Researcher: How can a nanobody grip a surface where greasy side chains and exposed backbone lie among charges of both signs? That is the problem at this site on Alba, a DNA/RNA-binding protein from the TACK group.

The target sequence is: MEESALIIVSTKKPVMNYVTACVTAFNSGHRKLLLRARGRSISSAVDVVNLLKSGFLSGLKVERVGVGSEDVDGGNDPVSFIEIEISRP

The starting nanobody is: QVQLVESGGGLVQPGGRLRLSCAASGFRSPGQAMQWYRQSPGTERELVAAIDNIIGNTDYGDSVKGRFTISRDNAKTTVYLEMNSLKPEDTATYYCSARNGFKSYWGRGTQVTVSS

Co-folded model of the target and the binder:
């Protein structure tokens, strides 16, 4: 079973930090990565994928996109999340 | 066979502390992305803390931020949750979870009770 390593994307770091982390992870031998983000960080995760596709890893494949919501504050309104699985050909 | 085993739960007074452990086995490699969730009766399971496998980024539920800390051992087979300044609303069953892509694995849970 091929494993997909997780990167938590947040707004605490610039988008380019996550782009670099993905490139480094692929270069170190990971074949699949899962980008997870919630709330306002969702757009950052999409930005990371778009930057990878356009400028860093031509041929990057988006394997699967998952969307949903989860409780992160004791029964208050749940927070939306995205998970984007990517691979290098 | 994947197994996740939580330990360290118990009864504690408000303001107290506990350390939960989750031992992971049966994965092809160590260092899985790990999360802690909790659930009280009559509520949905909620995210408490997460740590990723690539850069070690962490995420925390809003109600525990600043009080709880997720970490893992050097061998990356055990993940911990340090719980400080415990409150009665932290009373719940705490579950360890691991991710491999879109697959999630769950432990059986450990009870934490903060009595006032």
């Amino acid at each position: 079973m091929e494993e997909s390593a997780l990167i938590i994307v947040s707004t605490k770091k610039p988008v380019m930090n996550y782009v670099t982390a993905c490139v480094t992870a692929f270069n170190s031998g990971h074949r699949k990565l899962l980008l997870r983000a919630r709330g306002r960080s969702i757009s950052s995760a999409v930005d990371v994928v778009n930057l990878l596709k356009s400028g860093f890893l031509s041929g990057l494949k988006v394997e699967r996109v998952g969307v949903g919501s989860e409780d992160v504050d004791g029964g208050n309104d749940p927070v939306s999340f995205i998970e984007i699985e990517i691979s290098r050909p | 066979q994947v197994q996740l085993v939580e330990s360290g739960g118990g009864l504690v007074q408000p303001g107290g502390r506990l350390r939960l452990s989750c031992a992971a086995s049966g994965f092809r490699s160590p260092g899985q992305a790990m999360q802690w969730y909790r659930q009280s009766p009559g509520t949905e399971r909620e995210l408490v803390a997460a740590i990723d496998n690539i850069i070690g980024n962490t995420d925390y539920g809003d109600s525990v931020k600043g009080r709880f800390t997720i970490s893992r051992d050097n061998a990356k087979t055990t993940v911990y949750l340090e719980m400080n300044s415990l409150k009665p609303e932290d009373t719940a069953t705490y579950y360890c979870s691991a991710r491999n892509g879109f697959k999630s694995y769950w432990g059986r849970g450990t009870q934490v009770t903060v009595s006032s």

Modeller: It has to cover the nonpolar patches while giving buried polar groups a partner. At the start, CDR1 meets the target's N-terminus, CDR2 lies along the strand from A5 to I8, CDR3 reaches across neighbouring strands, and the framework touches an acidic loop. All structures and binding effects here are computed, with no measurements behind them. Numbering is sequential along each chain, not by an antibody scheme.

Researcher: Is the interaction with the target likely to be reinforced by R99A+F102E?

Modeller: No, likely undermined severely. In CDR3, R99 forms a salt bridge with target E83, while F102 rests on target L34, R64, G66, E83 and E85. The variant has no reliable pose. Losing the bridge and putting an acid beside two glutamates could both hurt, but this trial cannot separate them.

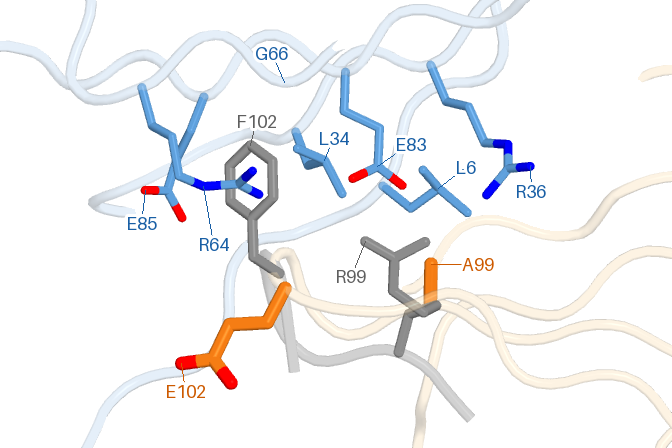
R99A+F102E near target L34, R36, R64, E83 and E85, with old side chains gray, new ones orange and target residues blue. The close-ups each come from a single predicted structure, whose polar contacts are dashed; the text goes by what most predictions agree on, which may be fewer bonds.

Researcher: In which direction does Q32E push binding?

Modeller: Steeply downward, by prediction. Q32 in CDR1 hydrogen-bonds to target E3, and with glutamate there the binder cannot be placed confidently. The shape hardly changes, so the likely cause is exchanging a hydrogen-bond donor for a charge that repels E3.

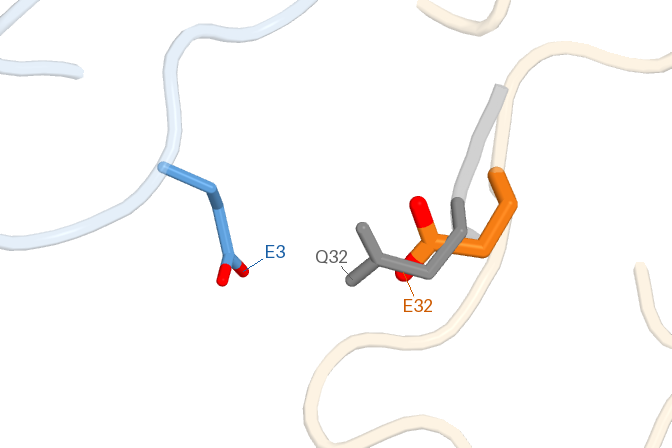
Q32E beside target E3.

Researcher: In what direction, if any, would F27R+I54Y move binding?

Modeller: Far downward in the prediction, with no dependable pose. F27 in CDR1 only grazes target E3, whereas I54 in CDR2 nestles among target A5, I7, A25 and H30 and pairs its backbone with L6. Tyrosine may be too bulky there, though F27R could contribute.

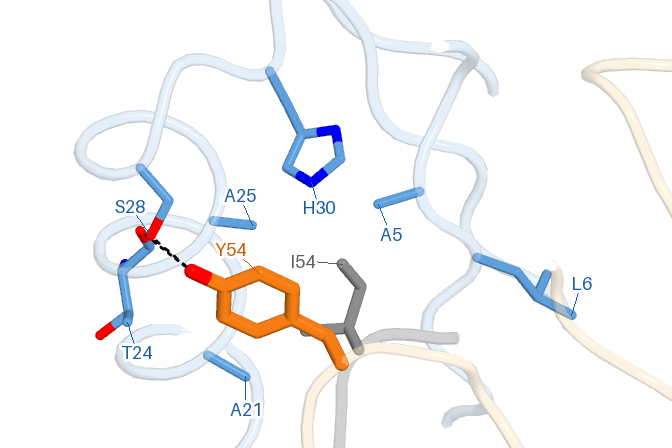
I54Y among target A5, L6, A25 and H30.

Researcher: What happens to binding if we go with A50K+K103R?

Modeller: It is predicted to get much weaker. A50 in CDR2 lightly touches target I8, and K103 in CDR3 lies against target M1. No convincing complex emerges. A long, charged lysine may not fit where alanine sits, but neither mutation is tested alone.

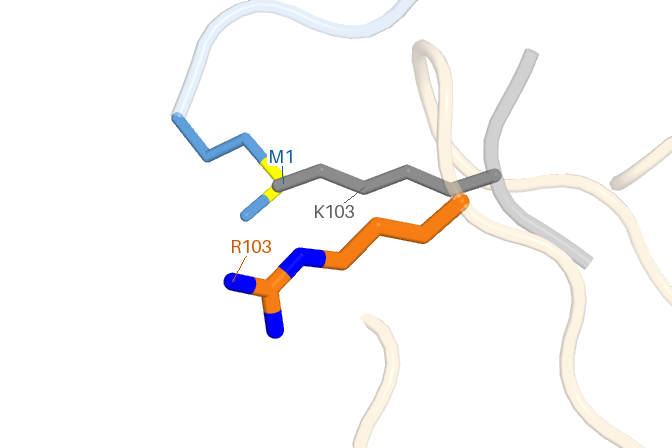
K103R near target M1, with the variant overlaid on the earlier pose.

Researcher: Tell me whether R99H affects how the binder binds the target.

Modeller: It seems to: predicted binding weakens greatly, and the pose becomes uncertain. Histidine is shorter than arginine and mostly neutral, so it probably cannot keep the salt bridge to target E83. Easing the repulsion from nearby target R36 apparently does not compensate.

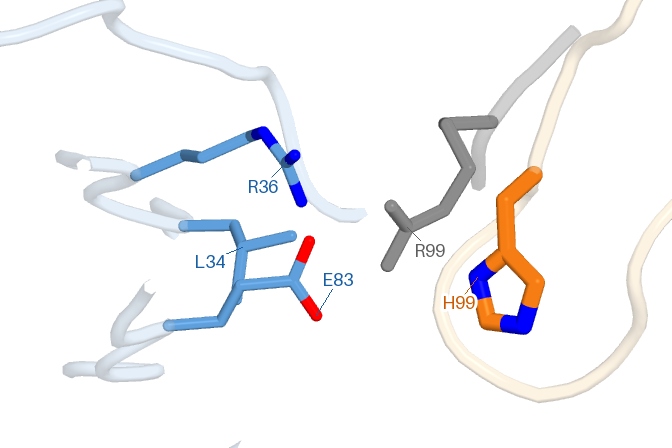
R99H superimposed on the earlier pose, beside target L34, R36 and E83.

Researcher: If we make D59W+F102R, do we lose affinity?

Modeller: Yes, predicted affinity falls sharply. D59 in CDR2 touches target I8 and forms a salt bridge with target R38, which tryptophan cannot do. F102R replaces a flat nonpolar ring with a flexible cation near target L34 and R64. Either could explain why no trustworthy pose remains.

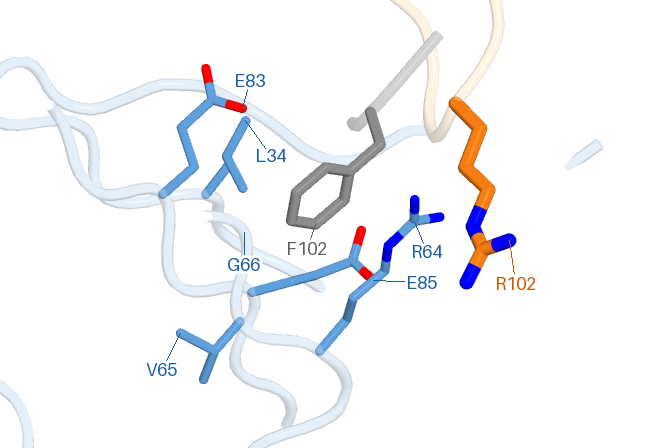
F102R laid onto the earlier pose, near target L34, R64, E83 and E85.

Researcher: Is the interaction likely to be reinforced by R28M+R99H?

Modeller: No, likely undermined badly, leaving no clear placement. R28 in CDR1 leans on target M1 and bonds to E3 through its backbone, which methionine could also do. R99H is already very costly alone, so this trial says little about R28M.

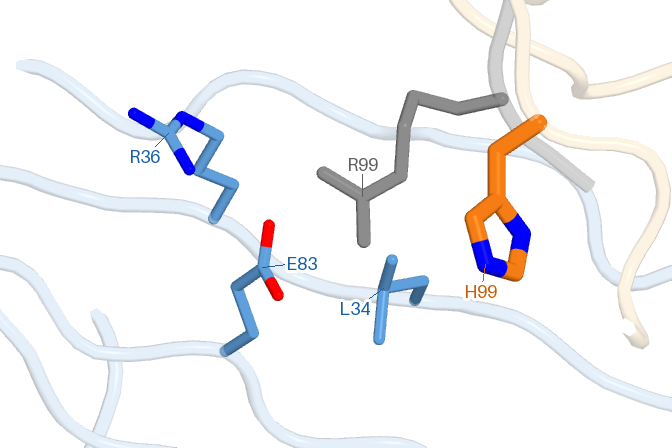
R99H from this pair, overlaid on the earlier pose by target L34, R36 and E83.

Researcher: In which direction does F102L push binding?

Modeller: Strongly downward, as computed, and the binder has no settled position. Leucine is still hydrophobic, so greasiness alone seems insufficient. The ring probably suits the flat patch formed by target G66, L34 and the stems of the surrounding charged side chains.

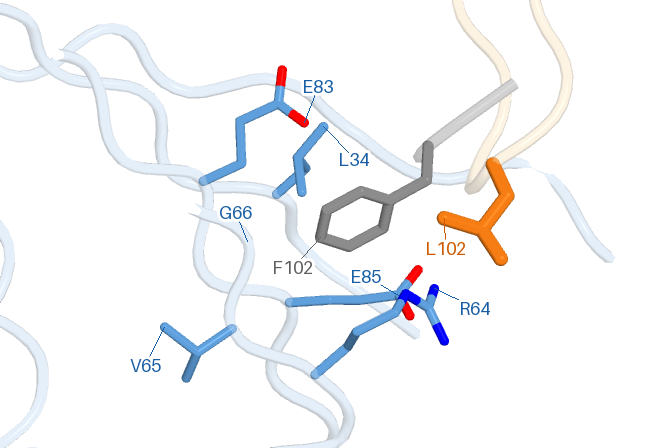
F102L against target L34, R64, G66, E83 and E85.

Researcher: In what direction, if any, would N53H+R99L move binding?

Modeller: A long way downward, by prediction. N53 in CDR2 sits against target A5 and L6 and hydrogen-bonds to the L6 backbone. Histidine might disturb that fit, while leucine at 99 cannot pair with target E83. The new contacts are too uncertain to apportion the loss.

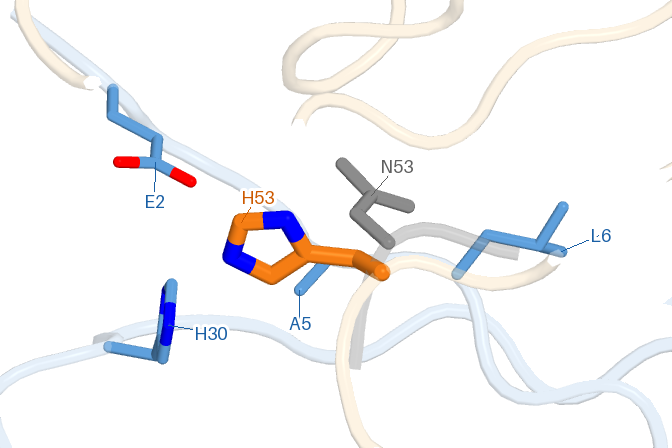
N53H near target E2, A5, L6 and H30.

Researcher: What happens to binding if we go with A33G?

Modeller: It is predicted to improve, and A33G is carried forward in the best design so far. A33 in CDR1 presses on target L6, which glycine only brushes. Binder R28 gains packing against target E3, while N53 loses its packing and I54 its backbone bond with target L6. Extra room or flexibility may help, but the contacts do not readily explain the gain.

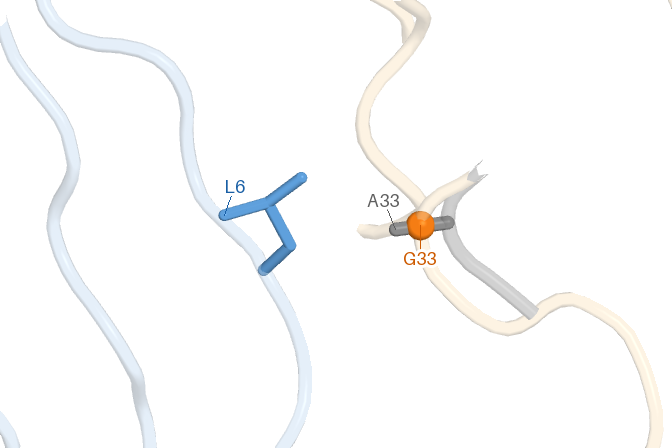
A33G beside target L6.

Researcher: Tell me whether adding I55N+F102W affects binding.

Modeller: It seems to: modelled binding weakens greatly. I55 in CDR2 rests on target Y18, whereas asparagine merely skims target A21. Tryptophan keeps most of the phenylalanine's contacts and adds a hydrogen bond to target E85. However, binder N57 loses its bonds to target I8 and Y18, so a loosened CDR2 may contribute, although neither mutation is isolated.

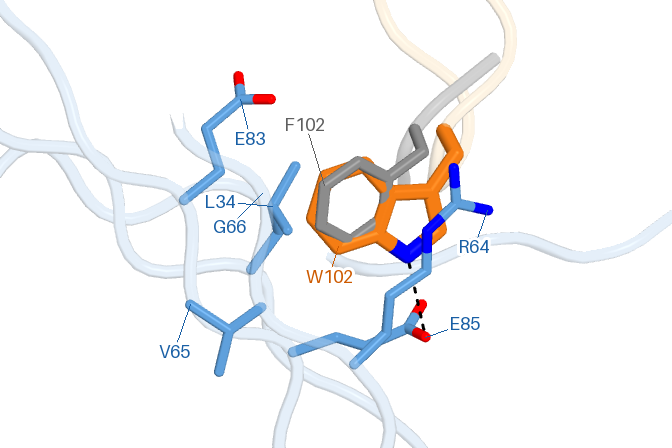
F102W among target L34, R64, G66, E83 and E85.

Researcher: If we make R99K+S104D, do we lose affinity?

Modeller: No, we are predicted to gain it, and both CDR3 mutations join A33G in the best design so far. Lysine keeps the bridge to target E83 and adds packing against L34 and R36, despite the latter's like charge. Neither serine nor aspartate at 104 contacts the target steadily. The framework contacts also shift: binder R38 gains a salt bridge to target D73, while binder E46, Y60 and D62 lose hydrogen bonds. Lysine's fit is a plausible reason, but the credit belongs to the pair.

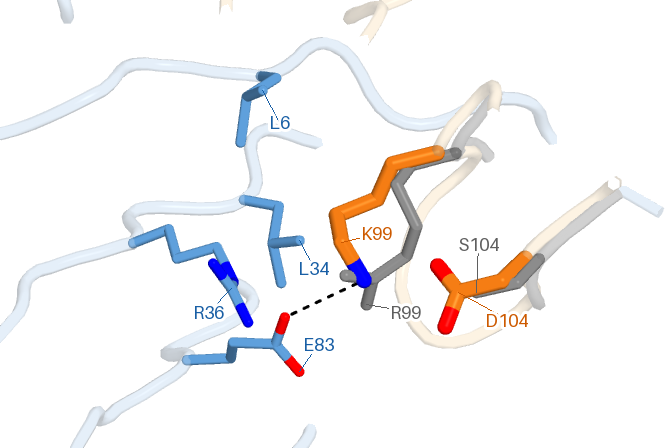
R99K+S104D with target L6, L34, R36 and E83.

Researcher: Is that interaction likely to be reinforced by Q35G+F102T?

Modeller: No, likely undermined heavily. Q35 in CDR1 only just reaches target L6, and glycine gives up that touch. Threonine at 102 retains only target R64 from the ring's broad patch, and binder R38 loses its bridge to target D73. Uncovering the patch is the likelier cause, given F102L.

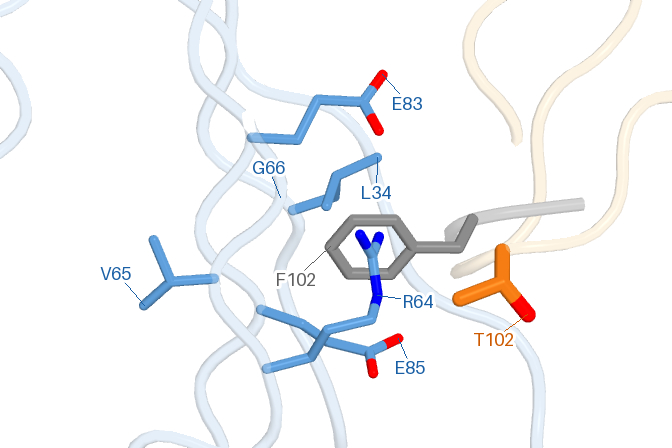
F102T near target L34, R64, G66, E83 and E85.

Researcher: In which direction does I55Y push binding?

Modeller: Sharply downward, in the model. Tyrosine leaves target Y18 to lie against A21 and hydrogen-bond to its backbone. The framework contacts rearrange too, again losing the bridge to target D73. Both tyrosine and asparagine at 55 abandon Y18, which suggests that isoleucine's nonpolar contact there matters.

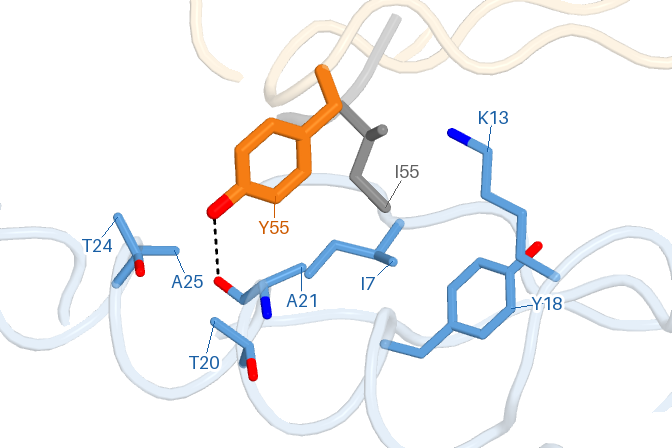
I55Y beside target K13, Y18, A21 and A25.

Researcher: In what direction, if any, would D52L move binding?

Modeller: Far downward, as predicted without any secure pose. D52 in CDR2 lies along target L6, I7 and I8 and hydrogen-bonds to the I8 backbone. Those neighbours are greasy, but leucine cannot make that bond and probably leaves a backbone group unsatisfied.

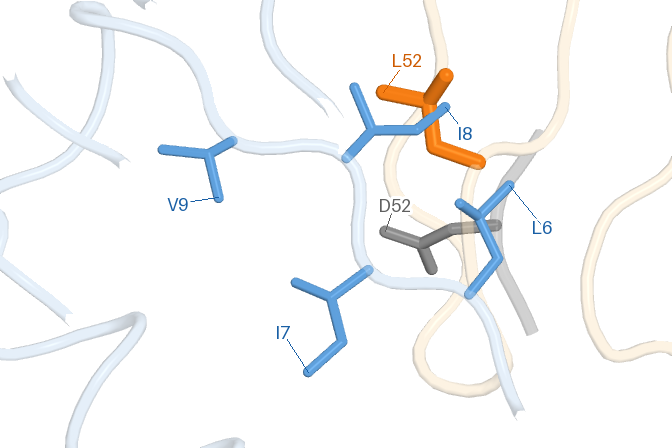
D52L placed on the earlier pose, along target L6, I7, I8 and V9.

Researcher: What happens if we go with F102L again, now on the best design so far?

Modeller: Predicted binding again gets much weaker. The ring still covers the patch around target L34 and G66, and leucine yields no credible complex. The retained mutations apparently do not relax the need for that shape.

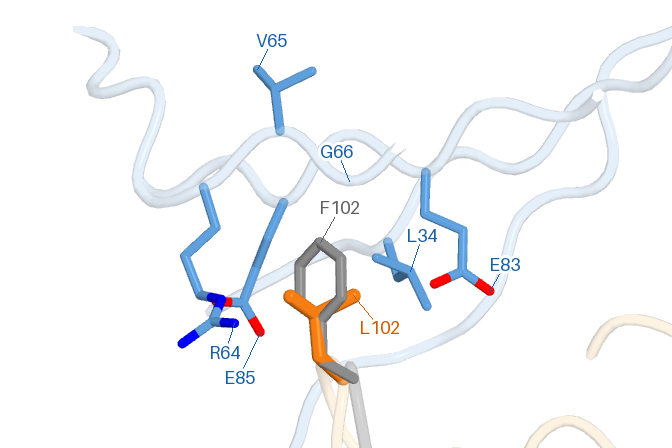
F102L with target L34, R64, V65, G66, E83 and E85.

Researcher: Tell me whether S29V+G33L affects binding.

Modeller: It seems to: computed binding weakens drastically, and the placement is unreliable. In CDR1, S29 bonds to target E3 through both side chain and backbone, and G33 scarcely meets target L6. Valine lacks the hydroxyl, and leucine adds bulk where glycine outperforms alanine. Either or both may be responsible.

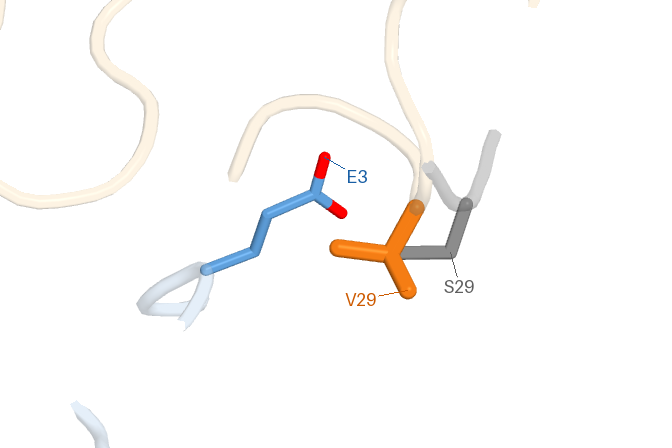
S29V overlaid on the earlier pose, next to target E3.

Researcher: Which design comes out best overall?

Modeller: The one carrying A33G+R99K+S104D. It is predicted to bind far better than the start, with moderate confidence in its interface.

Its sequence is: QVQLVESGGGLVQPGGRLRLSCAASGFRSPGQGMQWYRQSPGTERELVAAIDNIIGNTDYGDSVKGRFTISRDNAKTTVYLEMNSLKPEDTATYYCSAKNGFKDYWGRGTQVTVSS

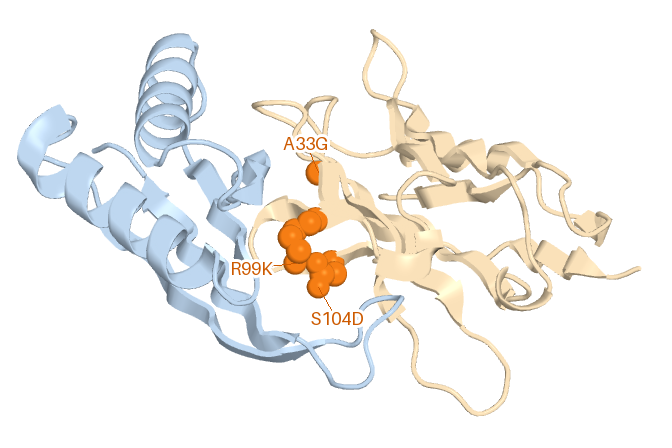
The final complex, with the target pale blue, the binder pale orange and the side chains changed by A33G+R99K+S104D as orange spheres.

Researcher: So what does this target want from a binder?

Modeller: The predictions favor a CDR2 that satisfies the backbone of target L6 and I8 with compact polar residues, namely D52, N53 and N57, while I54 and I55 cover the adjoining nonpolar surface and D59 pairs with target R38. In CDR3, they favor phenylalanine at 102 and a long cation at 99 to reach target E83, with lysine alongside D104 doing best. In CDR1, they favor neutral donors at 29 and 32 for target E3, and glycine at 33. The framework adds backbone bonds and a salt bridge to the target's loop around D73.

The single mutations argue against an acid at binder position 32, histidine at 99, tyrosine at 55, and leucine at 52 or 102. Added bulk at 50 or 54 also looks unfavorable, though that evidence comes only from paired mutations. Even on this target's greasy patches, the predictions favor matching shape and hydrogen bonds over hydrophobicity alone.